# Refining an antibody Fv against a bacterial endonuclease

Target, a bacterial endonuclease or one domain of it: MEFTKEELTEARRQIASTIHKLRETVKTLEGKERPERYKAQITLAARRIKAFEIAVSLIEDALAEREMGTGRG

Starting Fv: VH: QVQLVQSGAEVKKPGSSVKVSCKASGYTFSSYNISWVRQAPGQGLEWMGRIFRGLGETNYAQKFQGRVTITADKSTSTAYMELSSLRSEDTAVYYCARAMRSLSSLRSLYYWGQGTTVTVSS VL: QSVLTQPPSASGTPGQRVTISCSGSSSIIDLYDVNWYQQLPGTAPKLLIYDNNKRPRGVPDRFSGSKSGTSASLAISGLQSEDEADYYCAAVDVISGIDVFGGGIKLTVL

Computed backbone of the complex, before any changes:
């Protein structure tokens, strides 16, 4: 499957913005009076951050292959 | 194969800046993040920051925010760390490091430079 | 100051099993994977364990890692004199997105 460099760059930017929002969510929930009440939401947010970091890494690999030509050499 | 070769030792006066280089070889430089870690004499490892591949975004430990600048030059496969407003407690060995793989171990620093000793003398 | 806590030292005799610990908050250890580094005197650190319990090529299987809740452990079985070194845990603070090292533990082999 071939995505353009522009499509990959935009996808990376959108995912990075989402990661930032999730980190702010964790920060907000950890700062509440009784954060143990929100352990499930904090855990879900952290799992999503990890998943999106993997996605960003794969997008960066695809972008890097374009800079190298065929990365399957 | 993969090598990270750092610039030589530096002696600096308080209030000045130092810029340490990290020349990468044996891999596609723009495909991997570079982190910087320092170690003061007799002390532990201290993570300073990272420059992300792709757009070159940076993330710095709070302690160094405002004093550290990490950059990269893709054309020479070289990363740089500049630390300003030096104090005697900035005397340390400074390391650059890269992860073992791009996918499964993004934060596991397997490839390390030899270290650069920076001495800040009063 | 480190937000990952390690005891400052540990000791053992050759052949023993030693376990060294690393503790932190849920936003650091519970939610993210832990790496361990070995540092021999005068050398750069060496990655010993990654992703909680995985060994890079060349690391003997007498080194093992584990994680439970907000605590991580490195176990060294069949202790040898060359295992005398400083050991560091490392993880991510999910709130800030930065990497954190523990303060390090000096292991002495008697």
């Amino acid at each position: 499957m071939e995505f353009t460099k522009e499509e990959l760059t935009e996808a990376r930017r959108q995912i990075a913005s989402t990661i930032h929002k999730l980190r702010e969510t964790v920060k907000t929930l950890e700062g509440k009076e009784r954060p143990e009440r929100y352990k499930a939401q904090i855990t879900l947010a952290a799992r999503r951050i990890k998943a999106f970091e993997i996605a960003v890494s794969l997008i960066e690999d695809a972008l890097a292959e374009r800079e190298m030509g065929t990365g399957r050499g | 194969q993969v090598q990270l070769v750092q610039s030589g030792a530096e002696v600096k006066k308080p209030g000045s800046s130092v810029k340490v280089s990290c020349k990468a070889s044996g891999y596609t430089f723009s495909s991997y993040n570079i982190s910087w870690v320092r170690q003061a004499p007799g002390q532990g490892l201290e993570w300073m920051g990272r420059i992300f591949r792709g757009l070159g975004e940076t993330n710095y430990a709070q302690k160094f925010q405002g004093r550290v600048t990490i950059t990269a030059d893709k054309s020479t496969s070289t990363a740089y760390m500049e630390l300003s407003s030096l104090r005697s407690e900035d005397t340390a060995v400074y390391y650059c490091a890269r992860a073992m793989r791009s996918l499964s171990s993004l934060r596991s620093l397997y490839y390390w430079g030899q270290g650069t000793t920076v001495t800040v003398s009063s | 100051q480190s937000v990952l806590t390690q005891p400052p030292s540990a000791s053992g005799t050759p052949g023993q099993r030693v376990t060294i610990s690393c503790s932190g908050s849920s936003s650091i250890i519970d939610l993210y994977d832990v790496n361990w580094y070995q540092q021999l005197p005068g050398t750069a650190p060496k990655l010993l364990i990654y992703d909680n319990n995985k060994r890079p090529r060349g690391v003997p299987d007498r080194f093992s890692g584990s994680k439970s809740g907000t605590s991580a452990s490195l176990a060294i079985s069949g202790l040898q004199s060359e295992d005398e070194a400083d050991y560091y845990c490392a993880a991510v603070d999910v709130i800030s997105g930065i990497d954190v090292f523990g303060g390090g533990i000096k292991l002495t082999v008697l």

The site is helical. In the starting design, the heavy chain meets target R12 and a largely acidic stretch including E53, S57, E60 and D61. The light chain lies against target K27, E30, K39, T43, A46 and K50.

All structures and binding changes here are computed predictions, not experimental observations. Residues are numbered sequentially along each chain, and each candidate is built on the running best and compared with it.

## 1. Heavy-chain L103D / light-chain G97L

Heavy-chain L103, in CDR-H3, rests against target L58, while light-chain G97, in CDR-L3, grazes target R23. The candidate ranks lower and is dropped. It has no reliable pose, so the cost of putting a charge against leucine is only a possible explanation.

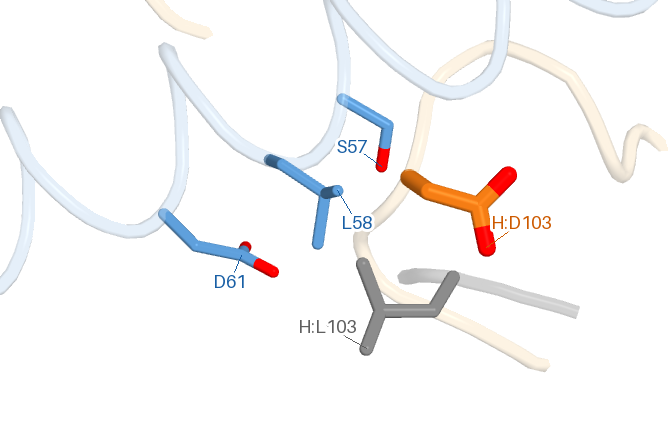
Heavy-chain L103D laid onto the earlier pose near target S57, L58 and D61, with the old side chain gray, the new one orange and target residues blue. In every panel, a dashed line is a polar contact in that particular model; the text follows the consensus of the predictions, so the two can differ.

## 2. Heavy-chain S31N/S102G

S31, in CDR-H1, just reaches target A64, and S102, in CDR-H3, has no stable contact. Predicted affinity is essentially unchanged, and neither replacement is kept. N31 stays marginal. The G102 backbone hydrogen-bonds to target S57, but heavy-chain T28 leaves target M68, perhaps offsetting the gain.

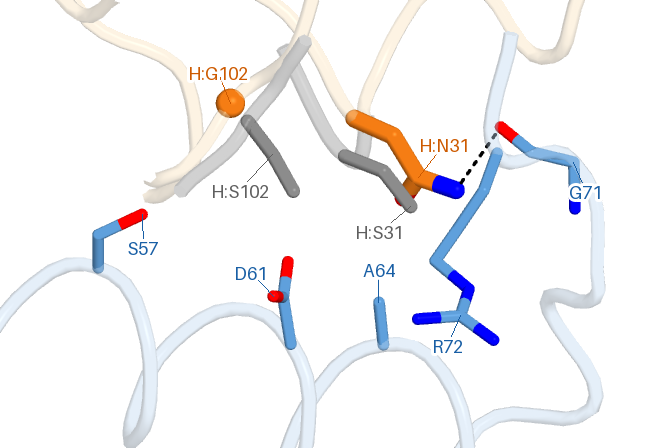
Heavy-chain S31N/S102G with target S57, D61, A64, G71 and R72.

## 3. Heavy-chain G54T/R107Y / light-chain S96R

G54, in CDR-H2, grazes target E60. R107, in CDR-H3, forms a salt bridge with target E53 but sits near the like-charged target R23, which S96 in CDR-L3 also brushes. The candidate ranks higher and becomes the running best.

The pose shifts. T54 lies against target R12 and E60 and hydrogen-bonds to E60, Y107 packs and hydrogen-bonds with target E53, and R96 forms a salt bridge with target E30. Heavy-chain L106 and light-chain V94 gain packing, while light-chain I95 loses some. The new polar contacts and relief of charge repulsion may both contribute.

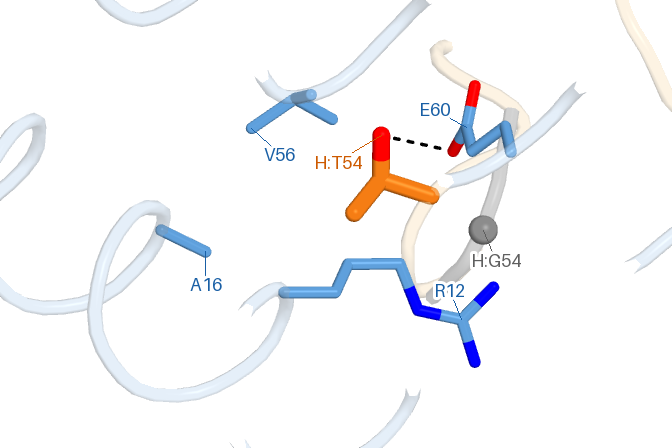
Heavy-chain G54T with target R12, A16, V56 and E60, the old binder laid onto the new pose.

## 4. Heavy-chain T54G / light-chain R96S

These reversions remove the threonine at target R12 and E60 and the arginine paired with target E30. Predicted affinity decreases. Neither restored residue holds a contact, and heavy-chain L106 leaves target I54. At least one of T54 and R96 therefore seems useful, and both stay.

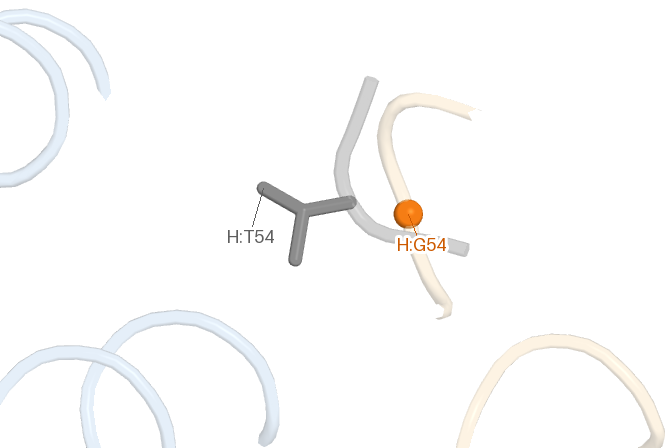
Heavy-chain T54G, the old binder laid onto the new pose, with no target residue near enough to draw.

## 5. Heavy-chain F52N/T54N / light-chain I95W

In CDR-H2, F52 brushes target E53 and T54 bonds to target E60. I95, in CDR-L3, sits against target V26 and A46, its backbone bonded to target R23. The combination is expected to hurt.

Both asparagines hydrogen-bond to target E60, but W95 retains only the V26 contact, and light-chain V94 loses target A46. Tryptophan may be too bulky here, though its effect is not isolated.

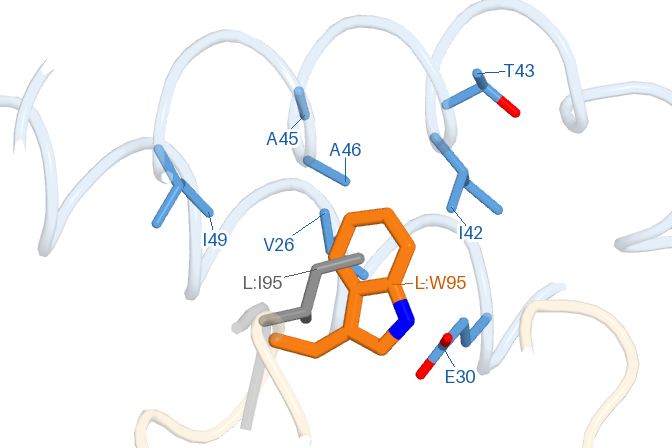
Light-chain I95W among target V26, E30, I42, A46 and I49.

## 6. Heavy-chain T54S/Y107N

T54 and Y107 pack and hydrogen-bond with target E60 and E53, respectively. This candidate scores below the running best. In a shifted pose, S54 only grazes E60 and N107 has no stable contact. Heavy-chain S102 and S105 gain contacts, but R101 and L106 in the same loop lose theirs. The smaller side chains may seat the loops less well.

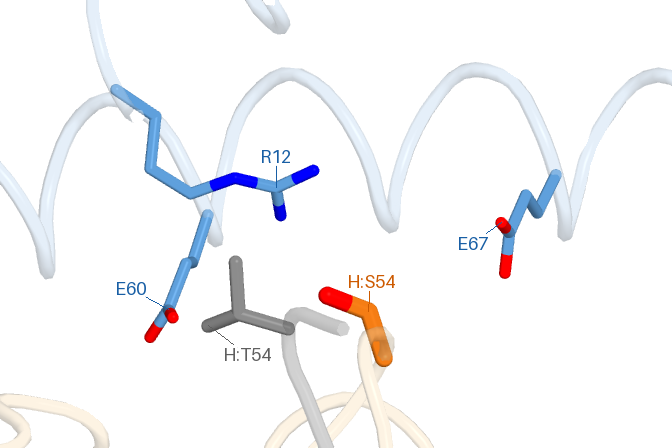
Heavy-chain T54S with target R12, E60 and E67, the old binder laid onto the new pose.

## 7. Heavy-chain R101H / light-chain G97Q

R101, in CDR-H3, forms a salt bridge with target D61, while G97 hardly reaches target R23. Predicted affinity increases sharply, and both replacements are carried forward.

Q97 lies along target R23 and hydrogen-bonds to it, and light-chain I95 regains target K27. H101 makes no lasting contact, and heavy-chain K74 loses its salt bridge to target E67. Glutamine is the likelier source of the gain, since its neutral amide can accept a hydrogen bond from arginine.

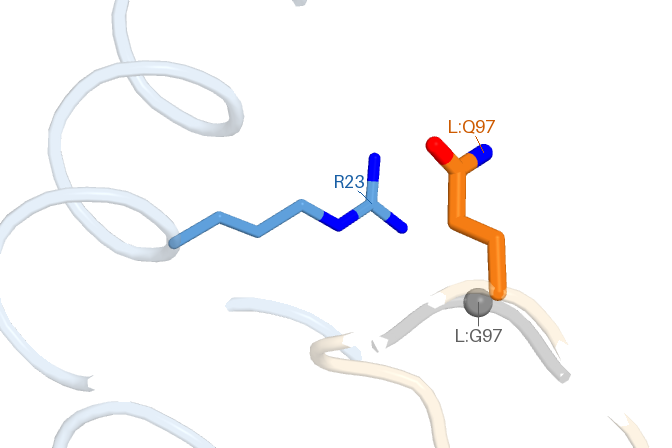
Light-chain G97Q beside target R23.

## 8. Light-chain K54E/R96E

K54, in CDR-L2, has no stable contact, whereas R96 pairs with target E30. The candidate ranks far lower. E54 is likewise unengaged, and E96 merely brushes target K27. Reversing the charge at 96, and so losing the salt bridge, is the probable cause.

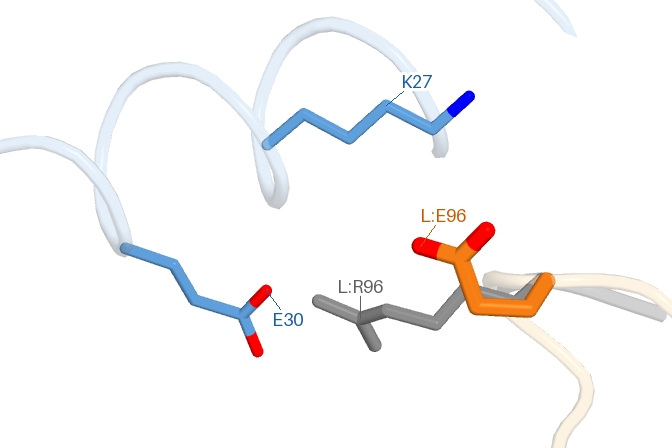
Light-chain R96E with target K27 and E30.

## 9. Heavy-chain T54S / light-chain R96D

In the running best, T54 now only grazes target E60, while R96 still pairs with target E30. These replacements are expected to hurt badly. S54 packs and hydrogen-bonds with E60, but D96 only skims target K27, and light-chain L31 loses target A46. An acid at 96 apparently costs much more than the serine recovers.

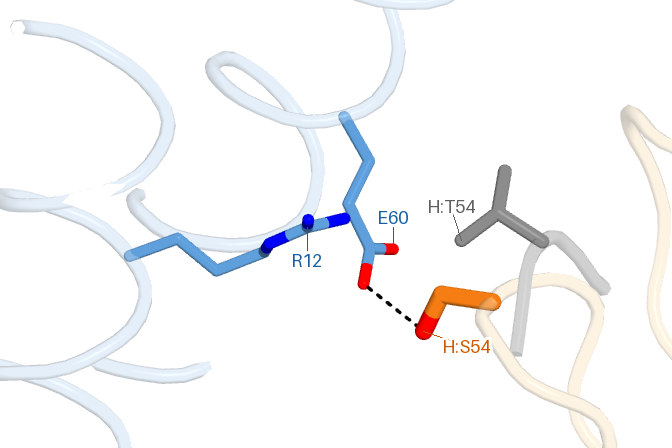
Heavy-chain T54S with target R12 and E60.

## 10. Heavy-chain R53Y / light-chain L31Y/V94Q

R53, in CDR-H2, hydrogen-bonds to target S57 and forms salt bridges with target E60 and D61. L31, in CDR-L1, covers target I42, T43 and A46. V94, in CDR-L3, rests on target I49, its backbone bonded to target R23.

Predicted affinity decreases steeply, and no dependable pose emerges. Losing the positive charge or disturbing the aliphatic packing could each be responsible.

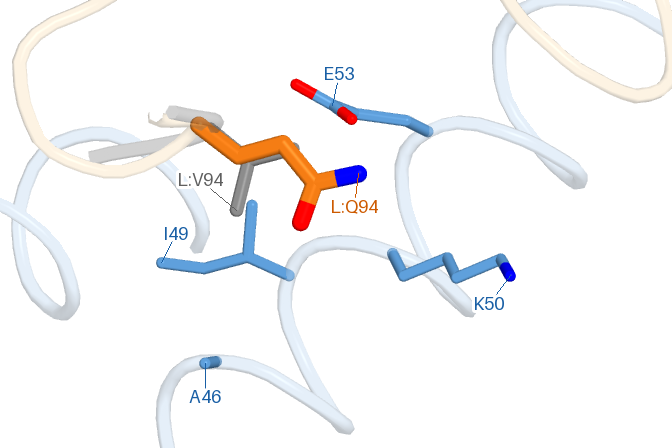
Light-chain V94Q with target A46, I49, K50 and E53.

## 11. Heavy-chain T54G/T58I / light-chain R96E

T54 grazes target E60, its CDR-H2 neighbour T58 has no stable contact, and R96 pairs with target E30. The candidate scores far below the running best.

G54 and I58 are unengaged, and E96 sits close to the like-charged E30. Heavy-chain R53 loses its salt bridge to target E60, and light-chain I95 loses target R23 and A46. Repulsion at 96 is a plausible cause, consistent with candidates 8 and 9.

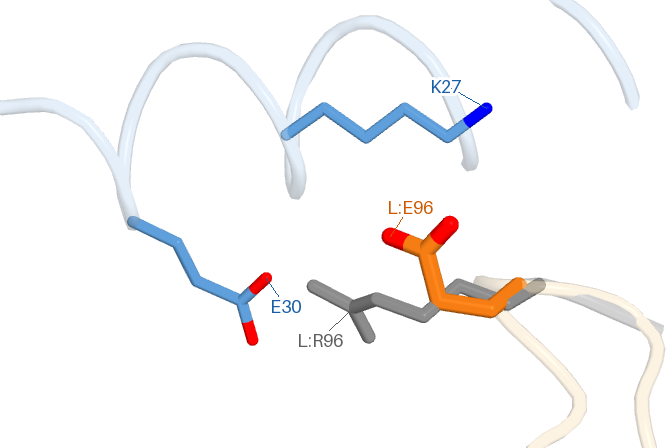
Light-chain R96E near target K27 and E30.

## 12. Light-chain V34I/I95V

V34, in CDR-L1, makes no lasting contact. I95 touches target V26, K27 and A46, with a backbone bond to target R23. The pair is expected to help, and joins the running best.

I34 remains off the interface, and V95 keeps only target V26 and K27. The contacts do not explain the gain.

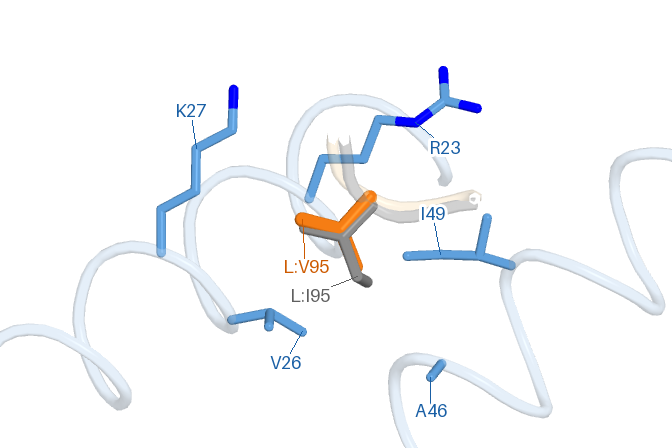
Light-chain I95V with target R23, V26, K27, A46 and I49.

## 13. Heavy-chain T54S / light-chain V95I/R96Q

T54 once again hydrogen-bonds to target E60, V95 lies against target V26 and K27, and R96 pairs with target E30. The candidate ranks lower. I95 keeps the valine's contacts, but S54 and Q96 only skim the target. Neutral glutamine cannot form the salt bridge, which probably contributes, though it may be less harmful than an acid.

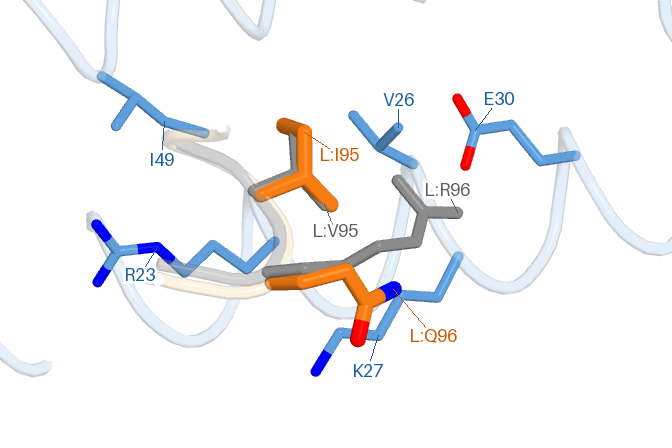
Light-chain V95I/R96Q with target R23, V26, K27, E30 and I49.

## 14. Heavy-chain R53S / light-chain V95T

R53 engages target S57, E60 and D61, and V95 rests on target V26 and K27. Predicted affinity decreases greatly, and the pose is too uncertain to assign contacts. Serine lacks arginine's reach and charge, while threonine brings a hydroxyl to a nonpolar contact, so either could be at fault.

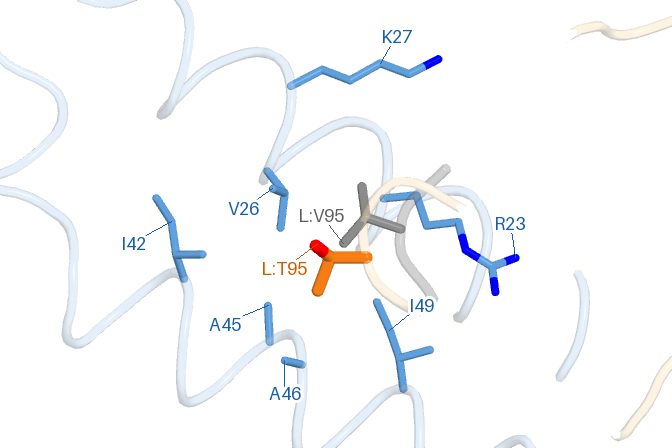
Light-chain V95T with target R23, V26, K27, A46 and I49.

## 15. Heavy-chain I34V / light-chain Q97G

Heavy-chain I34, in CDR-H1, has no stable contact, while Q97 packs and hydrogen-bonds with target R23. The result ranks far lower. V34 is also unengaged, G97 scarcely reaches R23, and light-chain V95 trades target K27 for A46. Together with candidate 7, this points to Q97 as important, although it is never changed alone.

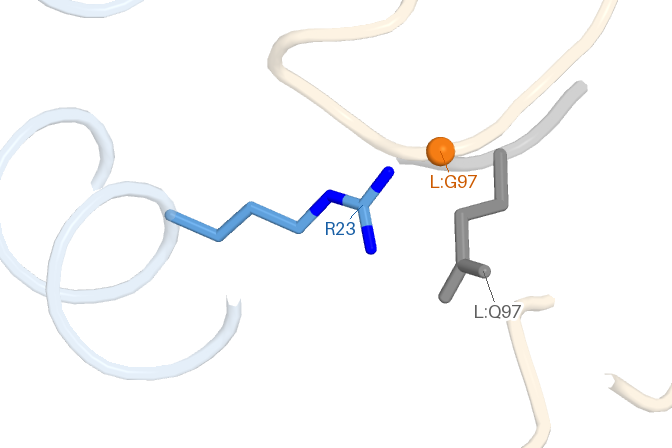
Light-chain Q97G beside target R23.

## 16. Heavy-chain L103I/Y107D

L103 rests on target L58, and Y107 packs and hydrogen-bonds with target E53. The candidate scores about level with the running best and is not kept.

D107 is unengaged, but I103 lies against target E53, I54 and S57. Heavy-chain S102 bonds to target S57, and heavy-chain L106 and light-chain D51 reach target K50, while heavy-chain T54 loses its bond to target E60. Either the new contacts compensate, or the tyrosine matters little.

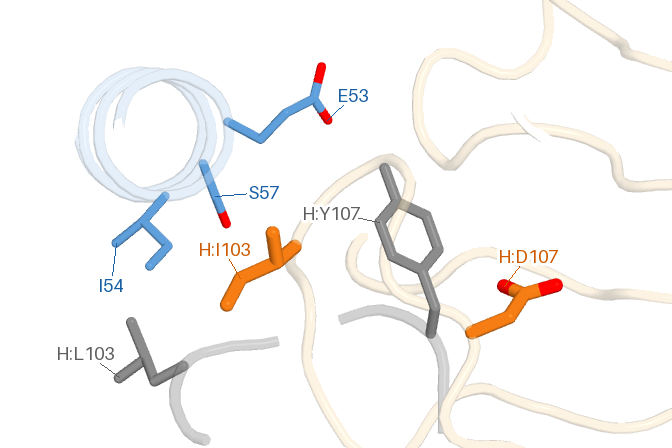
Heavy-chain L103I/Y107D with target E53, I54 and S57, the old binder laid onto the new pose.

## 17. Heavy-chain T54H / light-chain D30G

T54 packs and hydrogen-bonds with target E60, and D30, in CDR-L1, now only brushes target K39. Predicted affinity holds roughly steady, so the running best stands. H54 lies against target R12 and E60, and G30 has no stable contact. Histidine's packing may make up for the lost hydrogen bond.

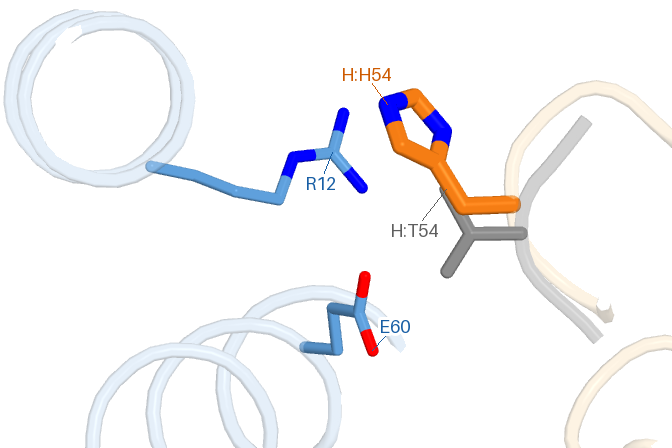
Heavy-chain T54H with target R12 and E60.

## The final design

Candidate 12 is the overall best, ranking far higher than the start with a confidently predicted interface. It carries heavy-chain G54T/R101H/R107Y and light-chain V34I/I95V/S96R/G97Q.

Final Fv: VH: QVQLVQSGAEVKKPGSSVKVSCKASGYTFSSYNISWVRQAPGQGLEWMGRIFRTLGETNYAQKFQGRVTITADKSTSTAYMELSSLRSEDTAVYYCARAMHSLSSLYSLYYWGQGTTVTVSS VL: QSVLTQPPSASGTPGQRVTISCSGSSSIIDLYDINWYQQLPGTAPKLLIYDNNKRPRGVPDRFSGSKSGTSASLAISGLQSEDEADYYCAAVDVVRQIDVFGGGIKLTVL

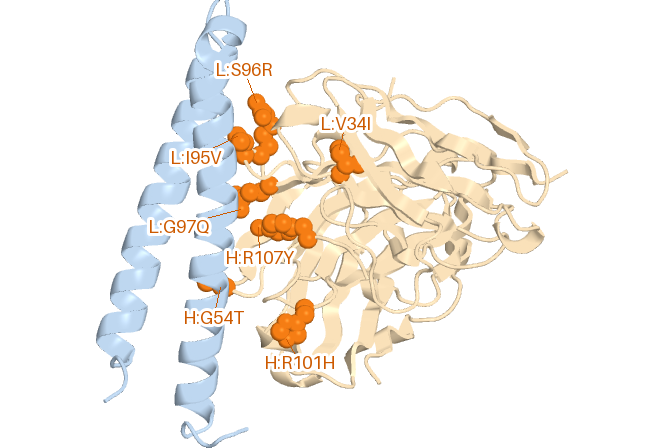
The final complex, with the target pale blue, the binder pale orange and side chains that differ from the start as orange spheres.

## What this target wants from a binder

Every candidate combines replacements, so preferences at single positions are inferences.

On the light chain, the predictions favor a positive residue at 96 to pair with target E30, and glutamine at 97 to pack and hydrogen-bond with target R23. They also favor modest aliphatic side chains nearby: L31 on target I42, T43 and A46, V94 on target I49, and V95 on target V26 and K27.

On the heavy chain, they favor arginine at 53, spanning target S57, E60 and D61, and a residue at 54 that lies against target E60, with threonine and histidine appearing comparable. Position 103 seems to suit a nonpolar leucine or isoleucine. Y107 engages target E53 but appears replaceable when other contacts form.

The predictions argue most consistently against an acid at light-chain 96. Candidates that give up heavy-chain R53 or light-chain Q97 also rank far lower. With less certainty, tryptophan or threonine at light-chain 95 and aspartate at heavy-chain 103 are disfavored too.